The target is a KTSC domain-containing protein from Bacillaceae. Its site combines a glutamate-rich helix with neighbouring strands and loops that carry several aromatic side chains.

Target sequence: METVELNHGKLSYIEYDETNRHLHVHFKNGEYVIYYEVYKLDYVGFLSTKNYTEFFEERIEPRYPSRTIS

The binder is an antibody Fv, starting from: VH: EVQLVQSGAEVKKPGASVKVSCKASGYGFTTYYFHWVRQAPGQGLEWIGGIFLRLDTTKYRQKFQGRVTMTADTSTSTVYMELSSLRSEDTAVYYCAREVFYERNGFDVNLIAVWGQGTLVTVSS VL: DVQVTQSPSSLSASVGDRVTITCRSSQSVPPRDRRNKLSWYLHKPGKAPQLLIYEISNRLSGVPDRFSGSGSGTDFTLTISSLQPEDFATYYCMQSRGRIATFGQGTKVEIK

Here is the predicted structure of the unmutated complex.
């Protein structure tokens, strides 16, 4: 599971577990949320977007089950 | 436990602006998502927009783009909605609402579930 | 933008009646959405809206068992199995997509 730094808006870095389809999202303020059932195509789209915060807000956060870890 | 307390009723003339405040109790203010919803007389609920503090973003219904601004003051745990160029059809009760964290079967459920008491804004000449 | 249409616009019913309100979204949930954020609210004059049902069929804690939600695709239903005097109100479905909330036009339920 590789760490990808975003450093955009409130987003710090992410890690995608392809086997389990978990997207780990770390915020600059120390919040950490796991999104479940995340399709690889959405993860690839996330990495390719011109605006990380906008993609996250529209395509990840409202669409996938999540659990706030911290 | 969580409460949203809005500012009092306002009477405005057409062309003026109004700024409604919504003070949130509790901690964690900067992680919350707030929404503004209005109801004009004889009409249904209408979502105006939201200010999403975790992401430091706002979204507005297209109808209100250019006339609405939503802001927050973290030192007072207060969100604001300002609506400009008021018209008589903007007469409504304006509600702030907050998403509330709820857990179900180990998952987060964030629901628009806590509402302020409403603020009557009357626009009349 | 998603459009949400309710039926009927109003109805009159007696205490004890089974009441059904429908909600139609202009678009089904996109294939990649793993959640359907379709909710039902109750609104009485002079009071703030009250959430009843979230994600189609889940009752919020403290909401009576007589309220139930169902549906899939573009068609959703709120059912009140035995109408009580306190249930007269206007009911709204609301669908949330991309942090944008869209309310239906409302269904006014009047008790005879």
């Amino acid at each position: 599971m590789e760490t990808v730094e975003l450093n955009h808006g409130k987003l710090s870095y992410i890690e995608y577990d392809e086997t389990n389809r978990h997207l780990h999202v770390h915020f600059k303020n120390g919040e950490y949320v796991i999104y479940y059932e995340v399709y690889k195509l959405d993860y690839v789209g996330f990495l390719s977007t011109k605006n990380y915060t906008e993609f996250f807000e529209e395509r990840i956060e409202p669409r996938y089950p999540s659990r706030t870890i911290s | 436990e969580v409460q949203l307390v809005q500012s009092g009723a306002e009477v405005k003339k057409p062309g003026a602006s109004v700024k409604v405040s919504c003070k949130a109790s509790g901690y964690g203010f900067t992680t919350y998502y707030f929404h503004w919803v209005r109801q004009a007389p004889g009409q249904g609920l209408e979502w105006i927009g939201g200010i999403f503090l975790r992401l430091d973003t706002t979204k507005y219904r297209q109808k209100f783009q250019g006339r609405v601004t939503m802001t927050a003051d973290t030192s007072t745990s207060t969100v604001y909605m300002e609506l400009s160029s008021l018209r008589s059809e903007d007469t409504a009760v304006y509600y702030c609402a907050r998403e509330v964290f709820y857990e179900r079967n180990g998952f987060d459920v964030n629901l628009i579930a806590v509402w302020g008491q409403g603020t009557l804004v009357t626009v009349s000449s | 933008d998603v459009q949400v249409t309710q039926s009927p616009s109003s109805l009159s019913a007696s205490v004890g009646d089974r009441v059904t309100i429908t909600c139609r979204s202009s678009q089904s949930v996109p294939p990649r959405d793993r959640r359907n954020k379709l909710s039902w609210y109750l609104h009485k004059p002079g009071k703030a809206p009250q959430l009843l049902i979230y994600e189609i069929s889940n009752r919020l804690s403290g909401v009576p068992d007589r309220f139930s939600g169902s549906g899939s695709g573009t068609d959703f239903t709120l059912t009140i199995s035995s109408l009580q005097p306190e249930d007269f109100a206007t009911y709204y479905c609301m669908q949330s997509r991309g942090r944008i909330a869209t309310f239906g036009q409302g269904t006014k339920v009047e008790i005879k």

The prefixes H: and L: mark its heavy and light chains, and residues without a prefix belong to the target. Numbering is sequential along each chain, not by an antibody scheme. All structures and outcomes here are computed predictions, untested by experiment. Each mutant is compared with the parent sequence, meaning the best design so far.

We begin with H:Arg54Thr in CDR-H2, where the arginine lies against Phe27 and Glu31 and forms salt bridges with Glu31 and Glu61. Predicted affinity falls sharply. The mutant cannot be placed reliably on the target, probably because a short, neutral threonine cannot bridge two carboxylates.

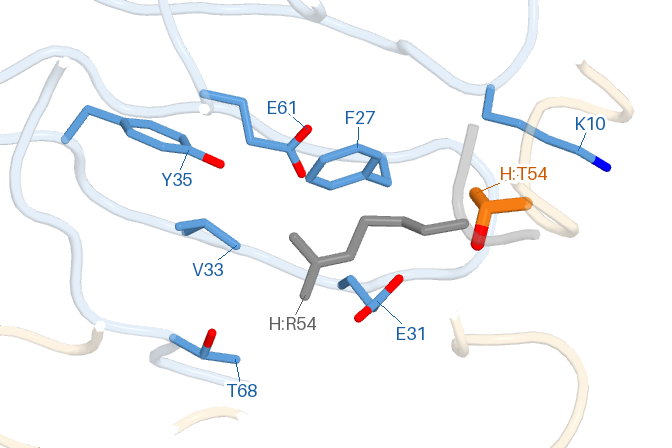
H:Arg54Thr overlaid on the parent pose, with the old side chain gray, the new one orange, and target residues, including Phe27, Glu31 and Glu61, blue. Here and below, any dashes link polar atoms that lie close in one sampled model; a bond that most other predictions lack is treated as absent in the text.

L:Gly98Glu, in CDR-L3, replaces a glycine that only grazes Glu57, Glu58 and Pro62. This mutant is predicted to bind far worse, and its binding geometry is uncertain. The mutation likely forces both bulk and negative charge against two target glutamates.

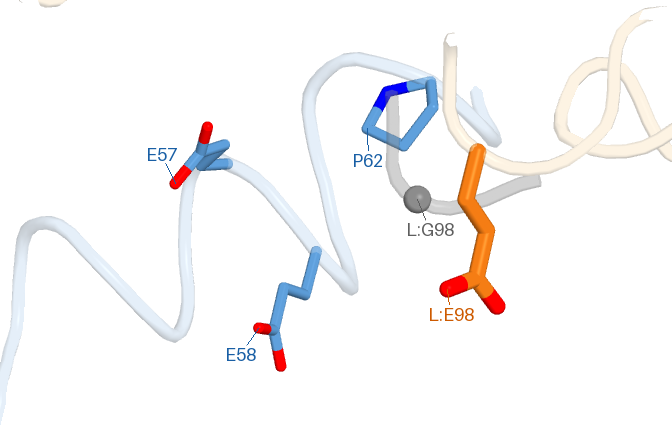
L:Gly98Glu beside Glu57, Glu58 and Pro62.

Back in CDR-H2, H:Leu55Arg alters a leucine that rests on Phe56 and Glu57 of the helix. The mutation is predicted to be severely damaging, and no dependable pose emerges. Although acids lie nearby, this spot seems to need a compact hydrophobic group against the aromatic ring.

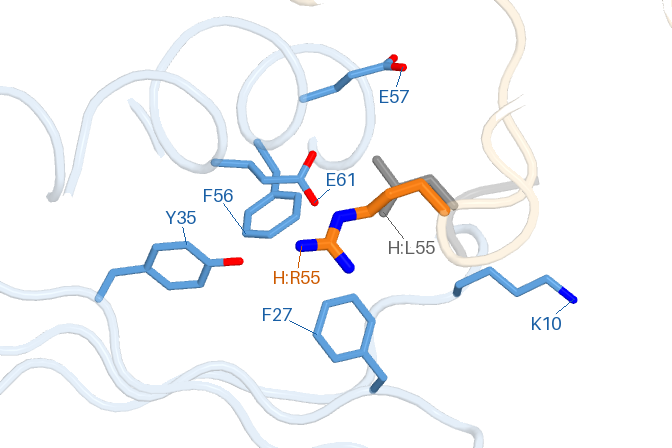
H:Leu55Arg overlaid on the parent pose, near Phe27, Phe56 and Glu57.

L:Arg34Ser changes a CDR-L1 arginine that pairs with Glu37, contacts Tyr39 and Tyr64, and hydrogen-bonds to Tyr39 and, backbone to backbone, to Arg63. It also sits near the like charge of Arg21. The mutant is expected to be a weaker binder. Its placement is unresolved, but losing the salt bridge and aromatic contacts plausibly outweighs any relief from repulsion.

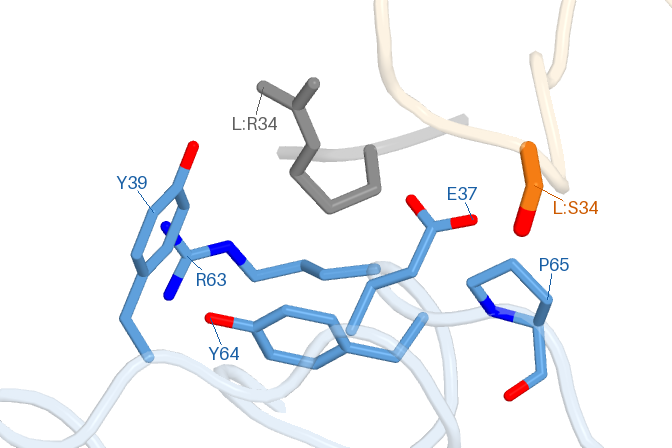
L:Arg34Ser overlaid on the parent pose, near Glu37, Tyr39 and Tyr64.

Still on the starting sequence, H:Phe52Asn replaces a CDR-H2 ring that makes only glancing contact with Glu57. Predicted affinity rises, and this mutant becomes the parent sequence. The asparagine hydrogen-bonds to both Glu57 and Glu61. An amide can donate hydrogen bonds to carboxylates where a phenyl ring cannot, which probably explains the gain.

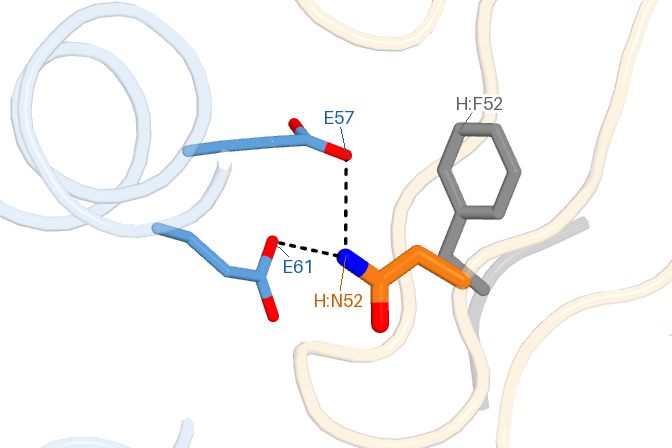
H:Phe52Asn with Glu57 and Glu61.

In the new parent sequence, H:Arg54 still touches Phe27 and pairs with Glu31 and Glu61, and H:Arg54His puts an imidazole there. Binding is predicted to be much worse, with no trustworthy pose. Histidine is shorter than arginine and mostly uncharged at neutral pH, so it presumably shares threonine's shortcomings.

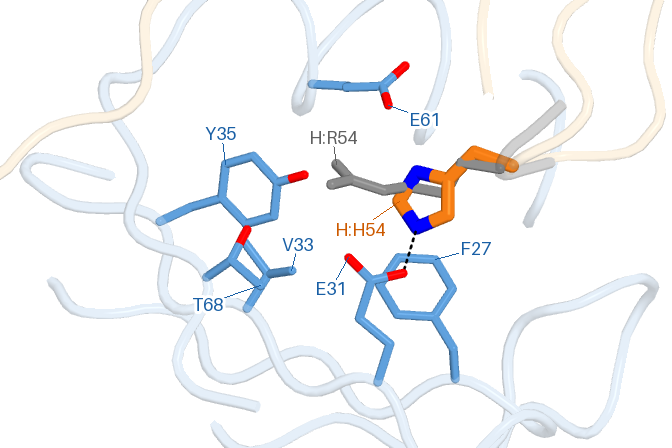
H:Arg54His among Phe27, Glu31, Tyr35 and Glu61.

H:Tyr33Arg lies in CDR-H1. The tyrosine hydrogen-bonds to Glu61 in the starting design but has no consistent target contact in the current parent sequence. The mutation is predicted to be tolerated, with little net change, and is not carried forward. The arginine forms a salt bridge with Glu61, and other contacts appear, including one between the charges of L:Arg99 and Glu57. However, H:Asn52 loses its hydrogen bond to Glu61, so gains and losses may cancel.

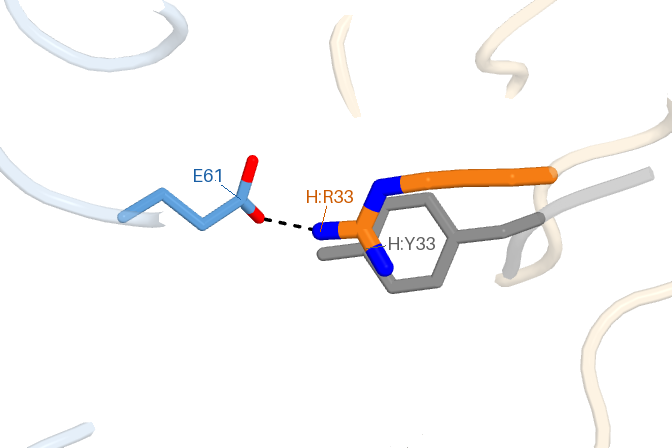
H:Tyr33Arg with Glu61.

H:Tyr33Thr exchanges the same tyrosine, still without a steady partner, for a small branched residue. Predicted affinity drops steeply, and the complex is no longer modelled with confidence. Direct contacts do not explain this. Since arginine is tolerated, a large side chain here may support the surrounding loops.

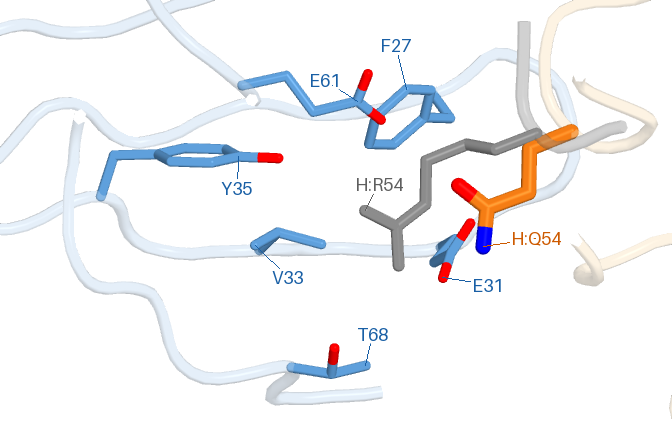
H:Tyr33Thr overlaid on the parent pose, near Glu61.

In CDR-H3, H:Phe101Arg replaces a phenylalanine that makes no persistent contact with the target. The mutation is predicted to be advantageous and joins H:Phe52Asn in the parent sequence. The arginine reaches Thr68, and the backbone of H:Leu53 gains a hydrogen bond to Lys10, while H:Asn52 loses its bond to Glu61. A long, positive side chain probably suits this polar strand surface, with Glu31 nearby.

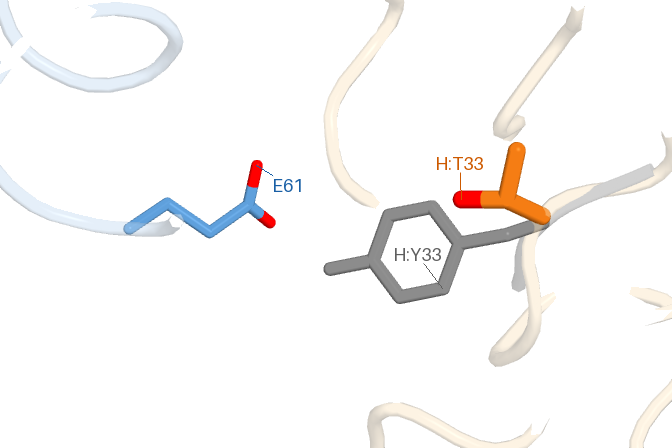
H:Phe101Arg with Thr68.

H:Thr31Arg changes a CDR-H1 threonine that just brushes Asn29 and Glu31. This mutant is expected to be a stronger binder, so it becomes the parent sequence. The arginine lies against Glu31, and H:Leu55 gains contact with Phe27. The H:Leu53 bond to Lys10 disappears, and L:Arg32 loses both a salt bridge with Asp42 and a like-charge approach to Arg59. Added reach and charge complementarity are the likely benefits, although the new arginine forms no modelled salt bridge.

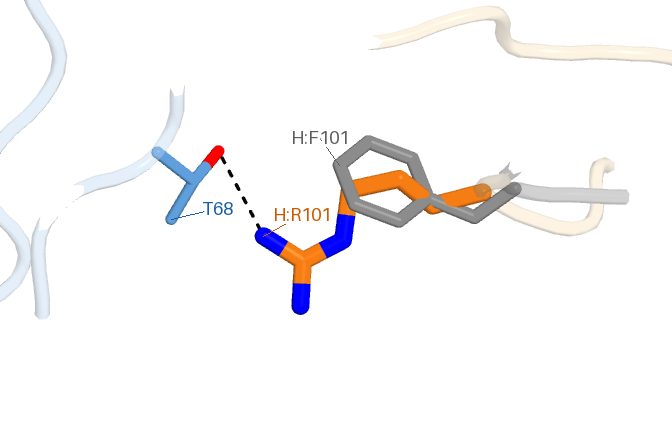
H:Phe101Arg with Thr68.



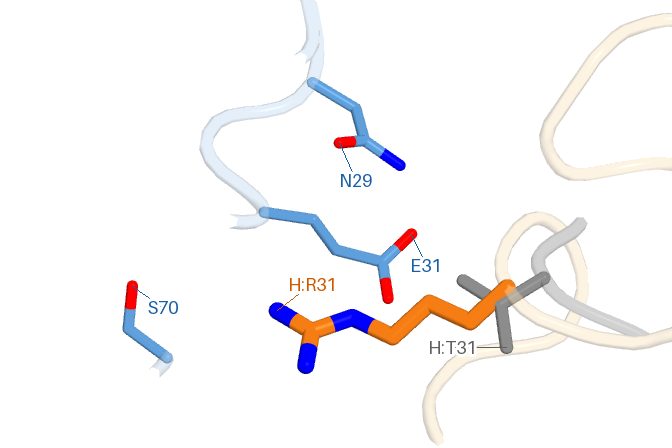
H:Thr31Arg with Asn29, Glu31 and Ser70.

H:Phe107Trp enlarges a CDR-H3 ring that sits against Tyr36 and Pro65. The mutant is predicted to bind worse. Tryptophan keeps both contacts and adds Ser66 and Arg67, so lost contacts are not the explanation. Perhaps the larger indole fits less comfortably beside the strand that H:Asp108 holds.

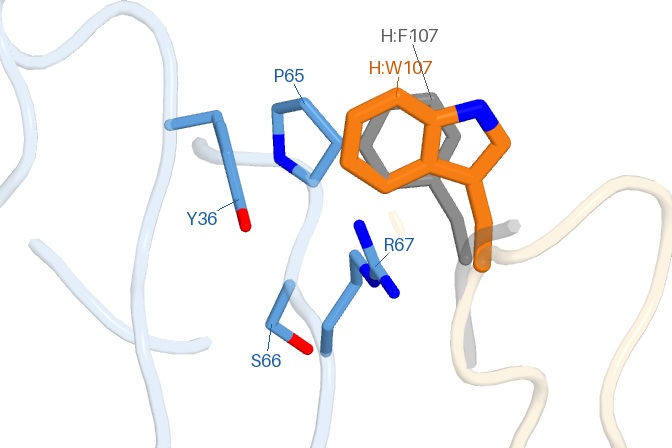
H:Phe107Trp with Tyr36, Pro65, Ser66 and Arg67.

H:Arg101Asp reverses the charge of the CDR-H3 residue that touches Thr68. Predicted affinity falls. The aspartate finds no regular partner, H:Arg54 loses its salt bridge with Glu61, and H:Asp108 no longer packs against Thr68, although H:Arg31 gains a salt bridge with Glu31. A short, acidic side chain seems poorly matched to a surface that already carries negative charge.

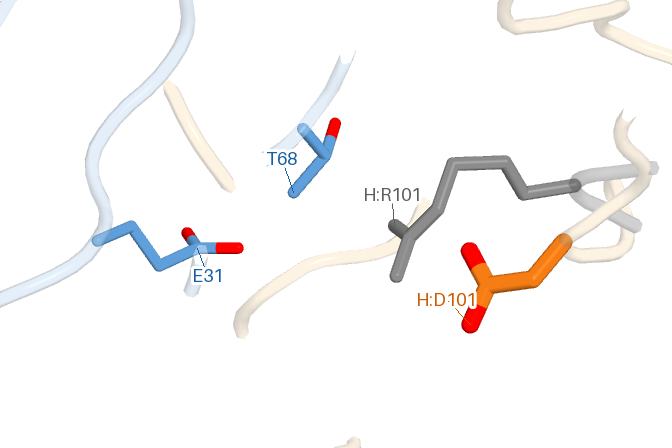
H:Arg101Asp with Glu31 and Thr68.

H:Arg101Gln puts a neutral amide in place of that same arginine on Thr68. The mutation is predicted to be damaging. Glutamine hydrogen-bonds to Thr68, but packing is lost between H:Leu55 and Phe27 and between H:Lys59 and Glu57. Arginine thus outperforms phenylalanine, aspartate and glutamine, suggesting that length and positive charge matter more than polarity alone.

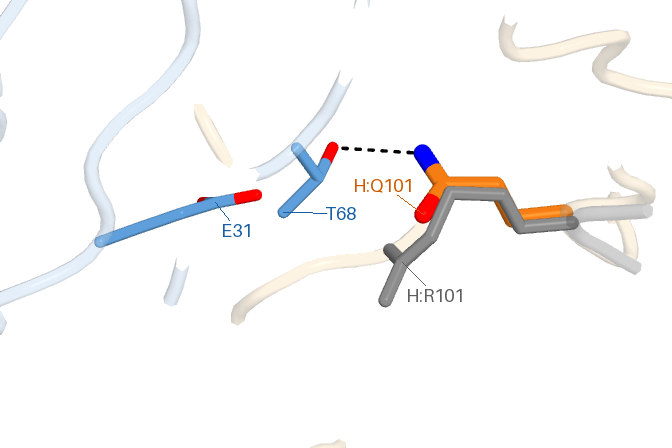
H:Arg101Gln with Glu31 and Thr68.

H:Thr57His replaces a CDR-H2 threonine that nestles against Glu57 and hydrogen-bonds to it. The mutant is expected to be a far weaker binder. Histidine keeps both interactions and adds Thr53, and further contacts appear elsewhere, while H:Lys59 loses its packing against Glu57. These changes do not account for so large a drop, though the ring may be too bulky this close to the helix.

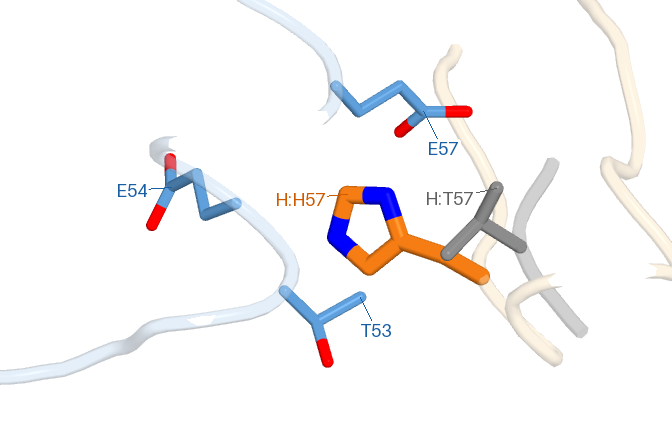
H:Thr57His with Thr53, Glu54 and Glu57.

The best design overall carries H:Phe52Asn, H:Phe101Arg and H:Thr31Arg. It is predicted to bind far better than the starting design, and its interface is modelled with confidence.

Final sequence: VH: EVQLVQSGAEVKKPGASVKVSCKASGYGFTRYYFHWVRQAPGQGLEWIGGINLRLDTTKYRQKFQGRVTMTADTSTSTVYMELSSLRSEDTAVYYCAREVRYERNGFDVNLIAVWGQGTLVTVSS VL: DVQVTQSPSSLSASVGDRVTITCRSSQSVPPRDRRNKLSWYLHKPGKAPQLLIYEISNRLSGVPDRFSGSGSGTDFTLTISSLQPEDFATYYCMQSRGRIATFGQGTKVEIK

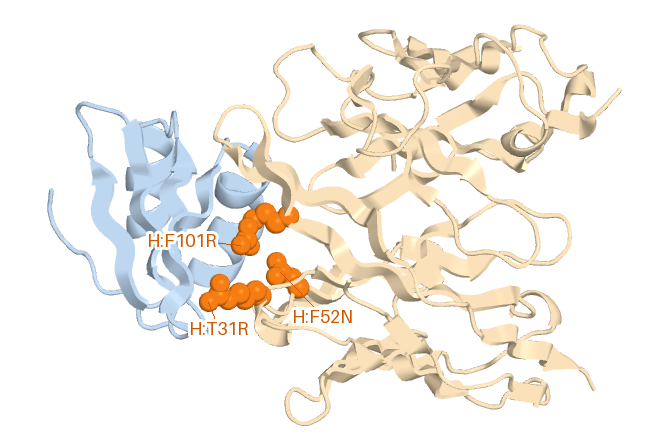
The final complex, with the target pale blue, the binder pale orange, and side chains that differ from the start as orange spheres.

What does this target want from a binder? The predictions favor positive charges and compact hydrogen-bond donors facing its glutamates. In the final model, H:Arg54 and L:Arg99 pair with Glu61, H:Lys59 with Glu58 and L:Arg34 with Glu37, while H:Asn52 and H:Thr57 hydrogen-bond to Glu57. The long side chains of H:Arg31 and H:Arg101 extend the interface to Glu31 and Thr68. Hydrophobic residues cover the aromatic patches, with H:Leu55 on Phe27 and Phe56, and H:Phe107 on Tyr36 and Pro65. H:Asp108 hydrogen-bonds to Ser66 and Thr68, though no mutant tests it.

The predictions disfavor replacing H:Arg54, H:Arg101 or L:Arg34 with shorter residues lacking a positive charge, and putting arginine at H:Leu55 or glutamate at L:Gly98. They also favor keeping a large side chain at H:Tyr33 and avoiding extra bulk at H:Thr57 and H:Phe107, even where it adds contacts.